# Designing a minibinder against a Chryseobacterium lacus META domain-containing protein

The target, a META domain-containing protein from Chryseobacterium lacus, had this sequence: MKSFAMQLLLPLMLILMMNCNSQHNKDQLQKQWSLISFSDFDKTLLTKNNAYLNLIPKESAENQYSAYMGCNNLFLTAKFDSKGNVEFSDIGATMMYCENNMELEKNFISQIAEMKSYRIENQRLILADGQGNEMIFTTSEK

The starting design was a 77-residue minibinder: QSRRDRKSMLYVKAGGEERRYEFTEEEAIELIYRLAREFGKENYEFNMKVIRDDGGRKYTLFLSEEQLELFLKILAQ

Backbone model:
Amino acid sequence: MKSFAMQLLLPLMLILMMNCNSQHNKDQLQKQWSLISFSDFDKTLLTKNNAYLNLIPKESAENQYSAYMGCNNLFLTAKFDSKGNVEFSDIGATMMYCENNMELEKNFISQIAEMKSYRIENQRLILADGQGNEMIFTTSEK
Amino acid sequence: QSRRDRKSMLYVKAGGEERRYEFTEEEAIELIYRLAREFGKENYEFNMKVIRDDGGRKYTLFLSEEQLELFLKILAQ
């Protein structure tokens, strides 16, 4: 009797854990993410520029998100799958000139389109292009 | 990495007209940001589409007629 009941409870628990894990991963992704590491840019510059990628869904446009690297408002389309793949497309921006560092924004626009994979570890989002280039983000949100 | 050698197409839209220019990706991005510097505090918009078949990109600039005139001046240099 105990063995039979244990056998039924274990499969049910695994199904529930898989469903919770899937929703938890989606909730972890859909946040505003501050950029803390990218190329050889100093972390102080990333902080001063208030650099971020905002993955909070917008109801007006499917898979459309925003970013900011210190000057222009950026927008992009991104598709994340459950296997750690990501595809960025339709990257756009307003273009004004800021006398501060424009190199971060230029490099972000160029590199974000090359990113192919993502992972979330300890409240960090890591984007990678498979060639040794990464962008690392963090959040204080749960 | 050969990303800088990828072909791209720069489309310039102003006043209902469209002009096309062929650049490498590096040339297109550098031109986009040079235009931002030359316009000063005036702004314009661009969009980049990723073409996955060959890794190429399409860049579209949305300029006013005044901004187009400056753009054409820069290209004539």

The site combined a target strand, the loop following it and a neighboring helical surface. The binder's third strand paired with the target's, forming backbone hydrogen bonds from binder Tyr44, Phe46 and Met48 to target Met95, Ala93 and Ile91. The binder's first helix lay against target Met95, Tyr97, Met102, Glu105 and Lys106, while several binder arginines reached toward target Ser110 and Glu114.

All structures and binding effects described here were computed, and none was measured. Each variant carried one or more swaps in the binder and was compared with the template, the best design up to that point.

## The first helix and the flanking loops

R3V/A36M changed two separate regions. Binder Arg3, in the N-terminal loop, had hydrogen-bonded to target Ser110 and rested against Glu114, while binder Ala36, in the first helix, had grazed target Met95, Met96 and Tyr97. The variant was expected to be a much weaker binder, and no reliable complex emerged. Valine lacks arginine's polar reach, and methionine may have crowded the target loop, but the two effects could not be separated here.

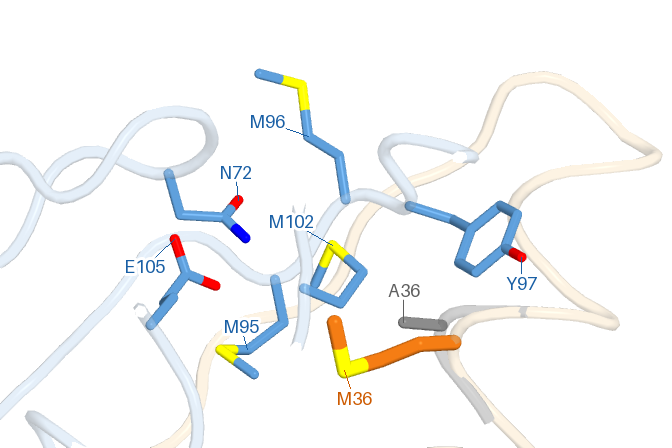
The A36M swap is shown near target Met95, Met96 and Tyr97, with the old side chain gray, the new one orange and target residues blue. Throughout, dashed lines are the polar contacts of just the one model drawn; the text follows the consensus of the predictions, so the two can differ.

G40L added a side chain in the loop after that helix, where binder Gly40 had just brushed target Tyr97. The swap was predicted to be deleterious, and the binder's placement became uncertain. Glycine permits backbone angles that leucine strains to adopt, which may have mattered in this loop.

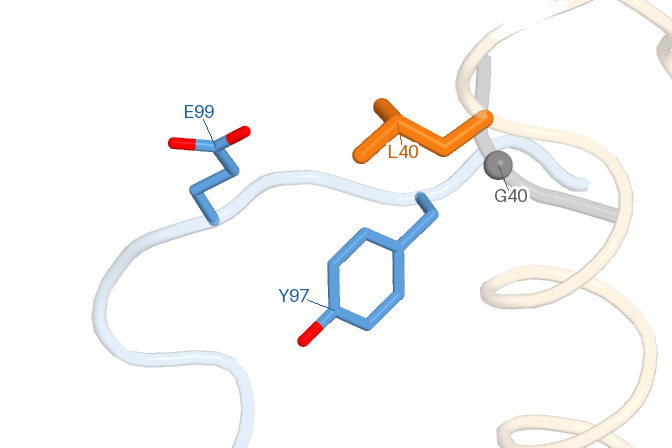
The G40L swap is shown with target Tyr97 and Glu99.

## The strand pairing and the helix beside it

E42N/E45Y replaced two binder glutamates with only marginal contacts: Glu42 in the loop, near target Met95 and Met96, and Glu45 in the third strand, near target Ala93 through Met95. The modelled interface deteriorated. Asn42 found no consistent partner, although Tyr45 packed against target Thr94 and Met96, and binder Lys49 settled against target Asp90. These added contacts did not explain the decline.

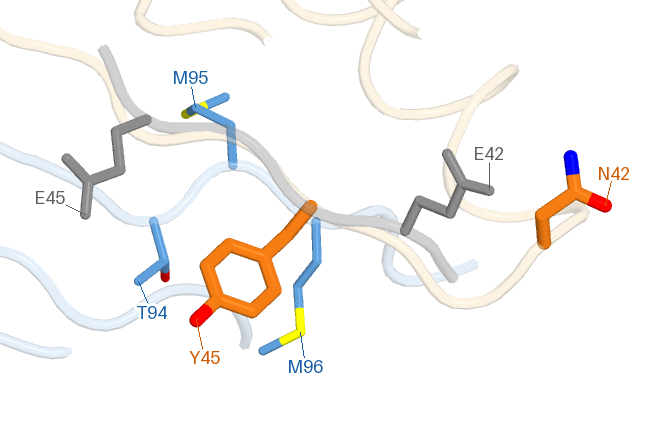
E42N/E45Y is shown beside target Thr94, Met95 and Met96, with the old binder superposed on the new pose.

Y33H altered the first helix, where binder Tyr33 had nestled among target Met95, Met102, Glu105 and Lys106 and hydrogen-bonded to Glu105. This was expected to hurt badly, and the model gave no dependable pose. Histidine's smaller, more polar ring probably could neither cover the methionines as well nor reach the glutamate.

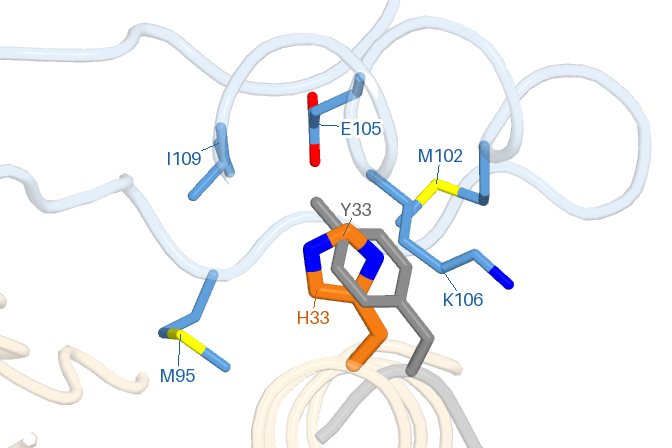
The Y33H swap is shown among target Met95, Met102, Glu105, Lys106 and Ile109.

R4K/E45Q paired a swap at binder Arg4, which had no lasting target contact, with another at the lightly touching Glu45. The variant was expected to be a much stronger binder and became the template. Yet Lys4 made no steady contact, Gln45 only skimmed the same target strand, and binder Arg3 stopped packing on target Ser110. Removing a negative charge may have suited this fairly acidic site, but the contacts offered no explanation, and neither swap could be credited alone.

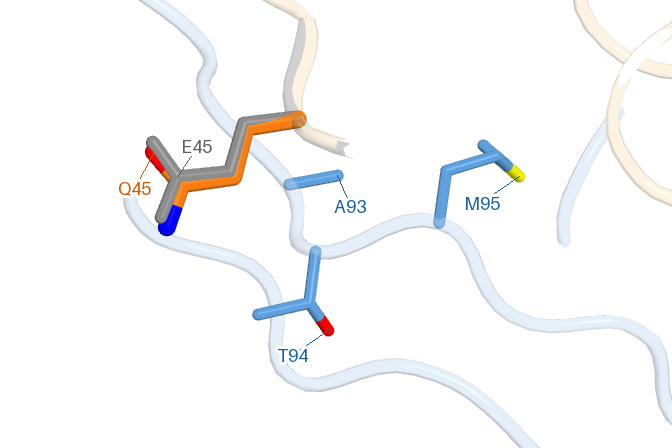
The E45Q swap is shown along target Ala93, Thr94 and Met95.

R37E reversed the charge of binder Arg37, a helix residue that had leaned on target Tyr97. It was predicted to be deleterious. Glu37 still touched the ring, but the pose shifted: the backbone hydrogen bond to target Met95 passed from binder Tyr44 to Phe46, and binder Ile32 and Tyr44 lost their packing on that methionine. New contacts from binder Ile29 and Gln45 apparently did not compensate for the disturbed pairing.

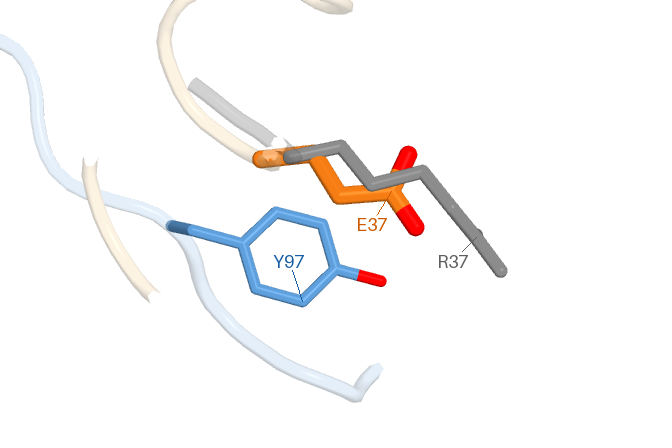
The R37E swap is shown next to target Tyr97.

## Around target Ser110, Glu114 and Met95

R3V/R57A removed two binder arginines. Arg3 had hydrogen-bonded to target Ser110 and touched Glu114, while Arg57, in the fourth strand, had bonded to the Ser110 backbone and formed a salt bridge with Glu114. The variant was expected to be a weaker binder. Neither replacement kept a steady contact, suggesting that this patch needed at least one of these polar partners.

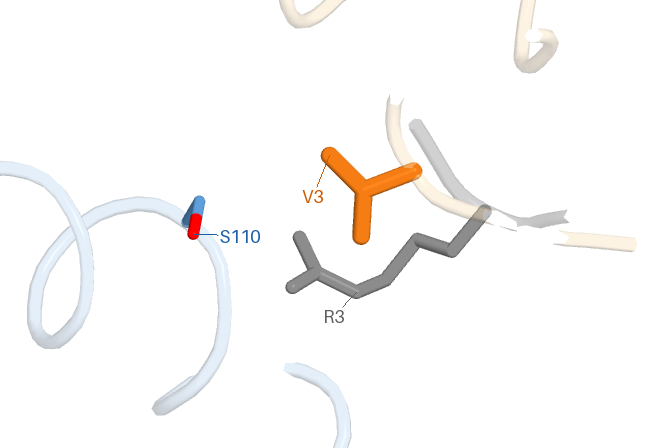
The R3V swap is shown near target Ser110, with the old binder overlaid on the new pose.

I32F enlarged binder Ile32, a helix residue packed against target Met95. The modelled interface deteriorated sharply, leaving no trustworthy pose. A rigid phenyl ring may have been too bulky for a space already shared by that methionine and several binder side chains.

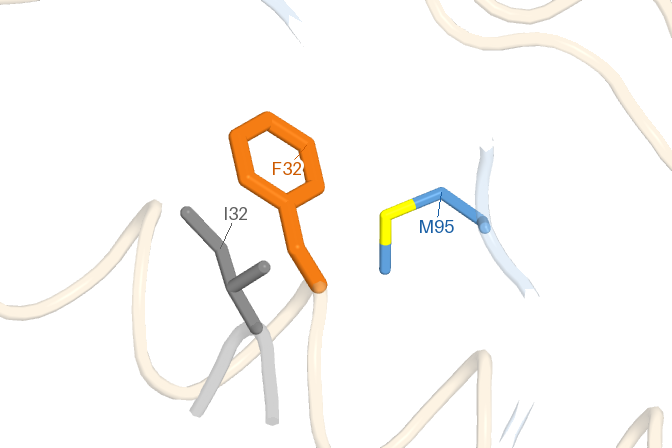
The I32F swap is shown beside target Met95.

## The third strand near target Ser89 and Ile91

V50H changed binder Val50, which had packed on target Ser89 and shared a backbone hydrogen bond with it. The swap was expected to help and was carried forward. His50 kept the backbone bond and reached target Ala113, while binder Asn43 gained contact with target Thr94. Binder Ile32 and Met48 lost some packing, but an unfavorable approach between binder Glu25 and target Glu114 also disappeared. The longer side chain plausibly helped by extending the contact to the target helix.

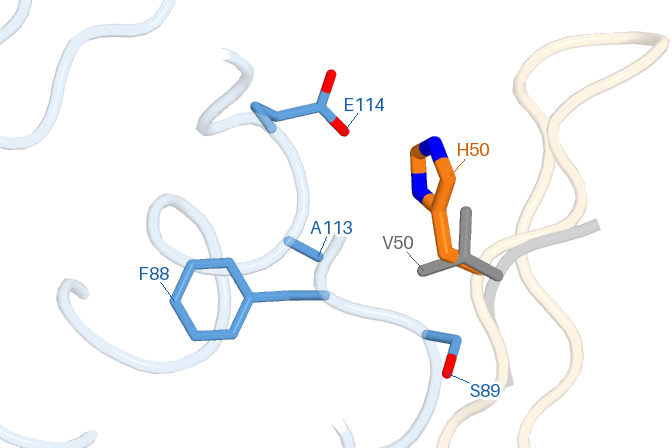
The V50H swap is shown with target Phe88, Ser89, Ala113 and Glu114.

In N47L, the residue replaced was binder Asn47, which had hydrogen-bonded to the backbone of target Ile91. The modelled interface improved, and this variant became the template. Leu47 packed against target Phe75, and covering that aromatic ring was probably worth more than the lost hydrogen bond. The N-terminal loop also rearranged its contacts: binder Arg6 took over the hydrogen bond to target Ser110 and the packing on Glu114, while binder Arg3 turned toward target Glu103.

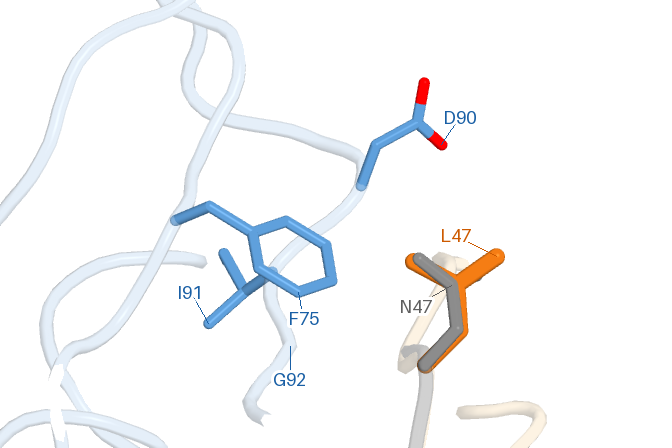
The N47L swap is shown with target Phe75, Asp90, Ile91 and Gly92.

## Facing the target helix

R3V was then made alone, when binder Arg3 had a salt bridge to target Glu103 and lay against Ser110. It was predicted to be neutral and was not kept. Val3 packed on target Glu114, and binder Arg6 lost its contacts there and at Ser110. Arg3 thus seemed dispensable, which cast suspicion on A36M and R57A in the earlier pairs, although those had been made on different templates.

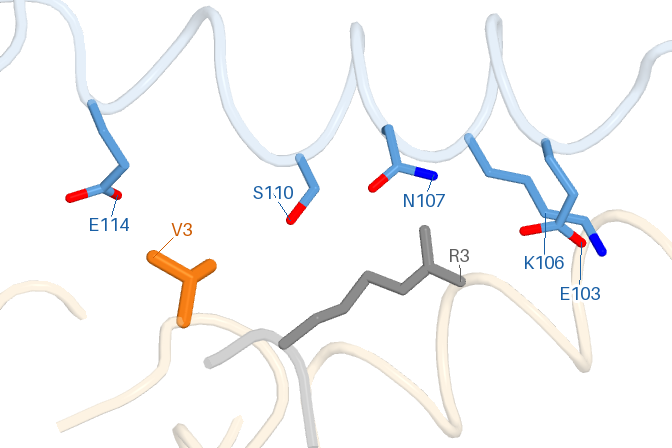
The R3V swap is shown with target Glu103, Lys106, Asn107, Ser110 and Glu114.

Y33L put an aliphatic side chain in place of binder Tyr33, still packed between target Met95, Met102 and Lys106 and bonded to Glu105. A far weaker binder was expected, with no convincing docked arrangement. Hydrophobicity alone seemed insufficient, since leucine offers neither the flat ring nor the hydroxyl.

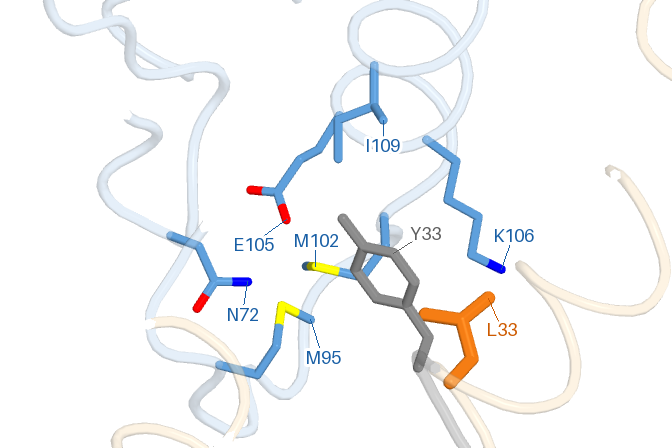
Y33L is shown near target Met95, Met102, Glu105 and Lys106, with the variant superposed on the template's pose.

E30D shortened binder Glu30, which had formed a salt bridge from the first helix to target Lys106 while lying close to the like-charged Glu103. The modelled interface was essentially unchanged, so the template stood. Asp30 kept the salt bridge and avoided Glu103, suggesting that either acid could serve.

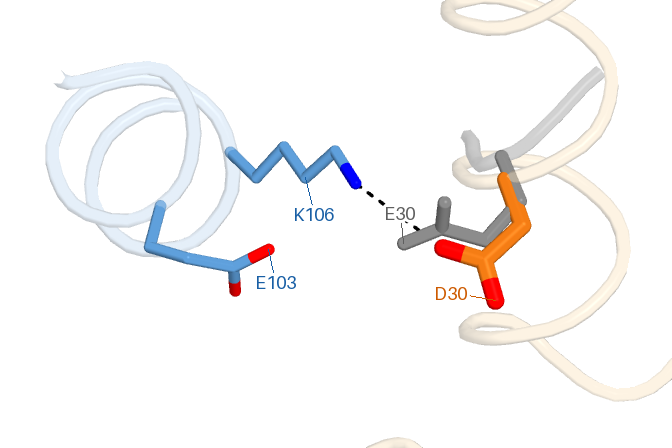
The E30D swap is shown with target Glu103 and Lys106.

## Charged and polar contacts across the site

K49I replaced binder Lys49, the third-strand residue salt-bridged to target Asp90. The swap was predicted to be strongly deleterious, and no pose could be assigned with confidence. Isoleucine generally suits strands, but here it presumably left the aspartate without a partner.

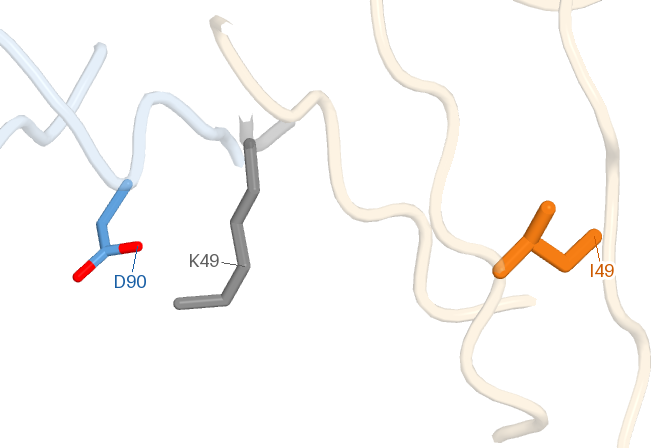
K49I is shown near target Asp90, with the variant overlaid on the template's pose.

I29L/R37E changed two residues of the first helix, where binder Ile29 had touched target Lys106 and binder Arg37 had touched target Tyr97. The pair was predicted to be neutral and was set aside. Both contacts persisted, and binder Gln45 and Arg52 gained packing on target Met95 and Ala113, respectively. Because R37E alone had been unfavorable, either Leu29 offset it or the newer template tolerated it better.

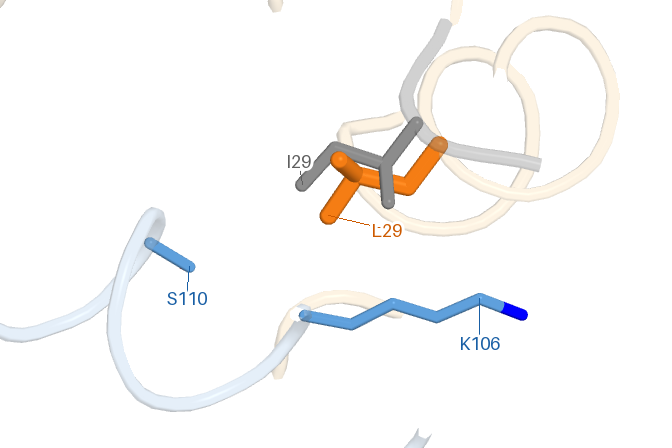
The I29L swap is shown with target Lys106 and Ser110.

Y33S kept a hydroxyl but removed the ring with which binder Tyr33 had contacted target Met95, Met102, Glu105 and Lys106. It was expected to hurt severely, and the complex could not be modelled reliably. Serine was probably too short to fill the space or reach Glu105. Together with histidine and leucine, it pointed to a need for tyrosine's combination of size and polar tip.

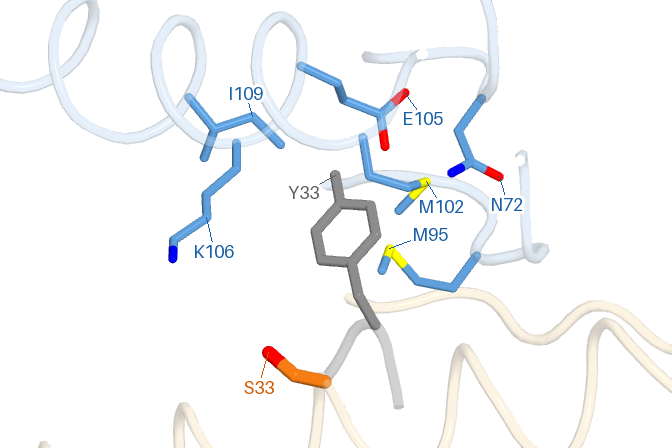
The Y33S swap is shown among target Met95, Met102, Glu105, Lys106 and Ile109.

R57N placed a short amide at binder Arg57, which had bridged to target Glu114 and bonded to the Ser110 backbone. The modelled interface deteriorated greatly, and the docking became unreliable. Asparagine may have lacked the reach to engage either partner.

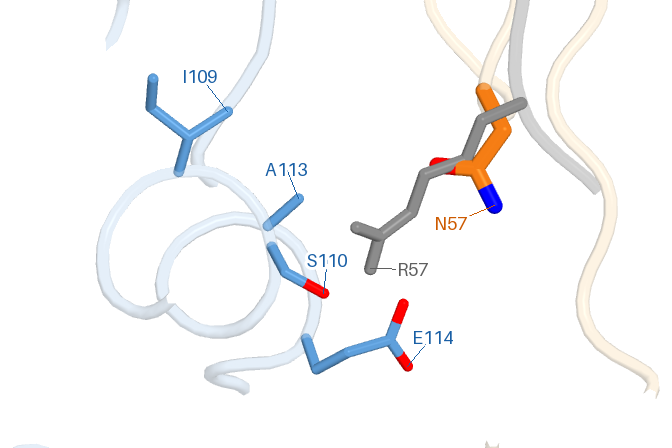
R57N is shown near target Ile109, Ser110, Ala113 and Glu114, with the variant superposed on the template's pose.

R57H exchanged the same arginine, with its links to target Ser110 and Glu114, for an imidazole ring. It was expected to make little difference and was not adopted. His57 hydrogen-bonded to Glu114 and packed against it, while binder His50 bonded to the backbone of target Ile109 and binder Arg52 touched target Ala113. A full positive charge therefore seemed unnecessary, provided the side chain still engaged the glutamate.

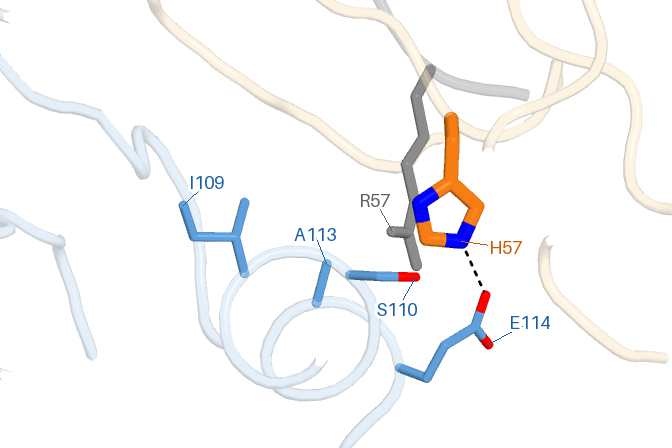
The R57H swap is shown with target Ile109, Ser110, Ala113 and Glu114.

## What the target favored

The best design carried R4K/E45Q/N47L/V50H and was expected to be a much stronger binder than the starting design: QSRKDRKSMLYVKAGGEERRYEFTEEEAIELIYRLAREFGKENYQFLMKHIRDDGGRKYTLFLSEEQLELFLKILAQ

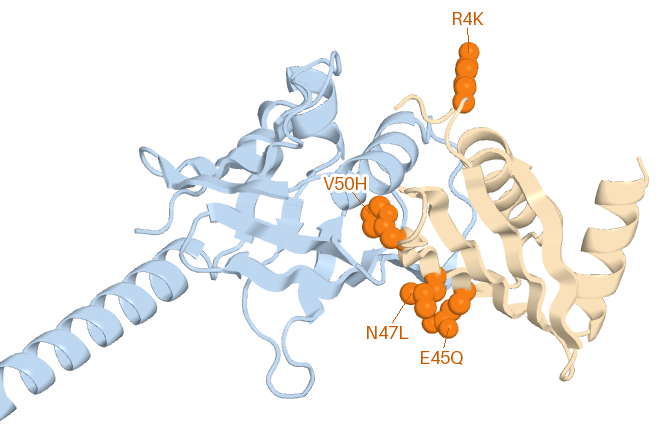
The final complex is shown with the target pale blue, the binder pale orange and the changed side chains as orange spheres.

The predictions favored a binder strand paired with target Ile91, Ala93 and Met95 through binder Met48, Phe46 and Tyr44. Along it, they favored leucine at 47 against target Phe75, a positive charge at 49 for target Asp90, and histidine at 50 reaching target Ala113. Gln45, which hydrogen-bonded to target Thr94 in the final model, was supported only in combination with Lys4.

In the binder's first helix, the models preferred tyrosine at 33, covering target Met95 and Met102 and bonding to Glu105, and accepted either acid at 30 opposite target Lys106. Binder position 57 appeared to need a donor able to reach target Glu114, with arginine or histidine serving, whereas binder Arg3 was replaceable.

The predictions disfavored smaller residues at binder position 33, phenylalanine at 32, leucine at 40, isoleucine at 49 and asparagine at 57. They also suggested caution with extra bulk at 36 and a negative charge at 37, both close to the target loop bearing Tyr97.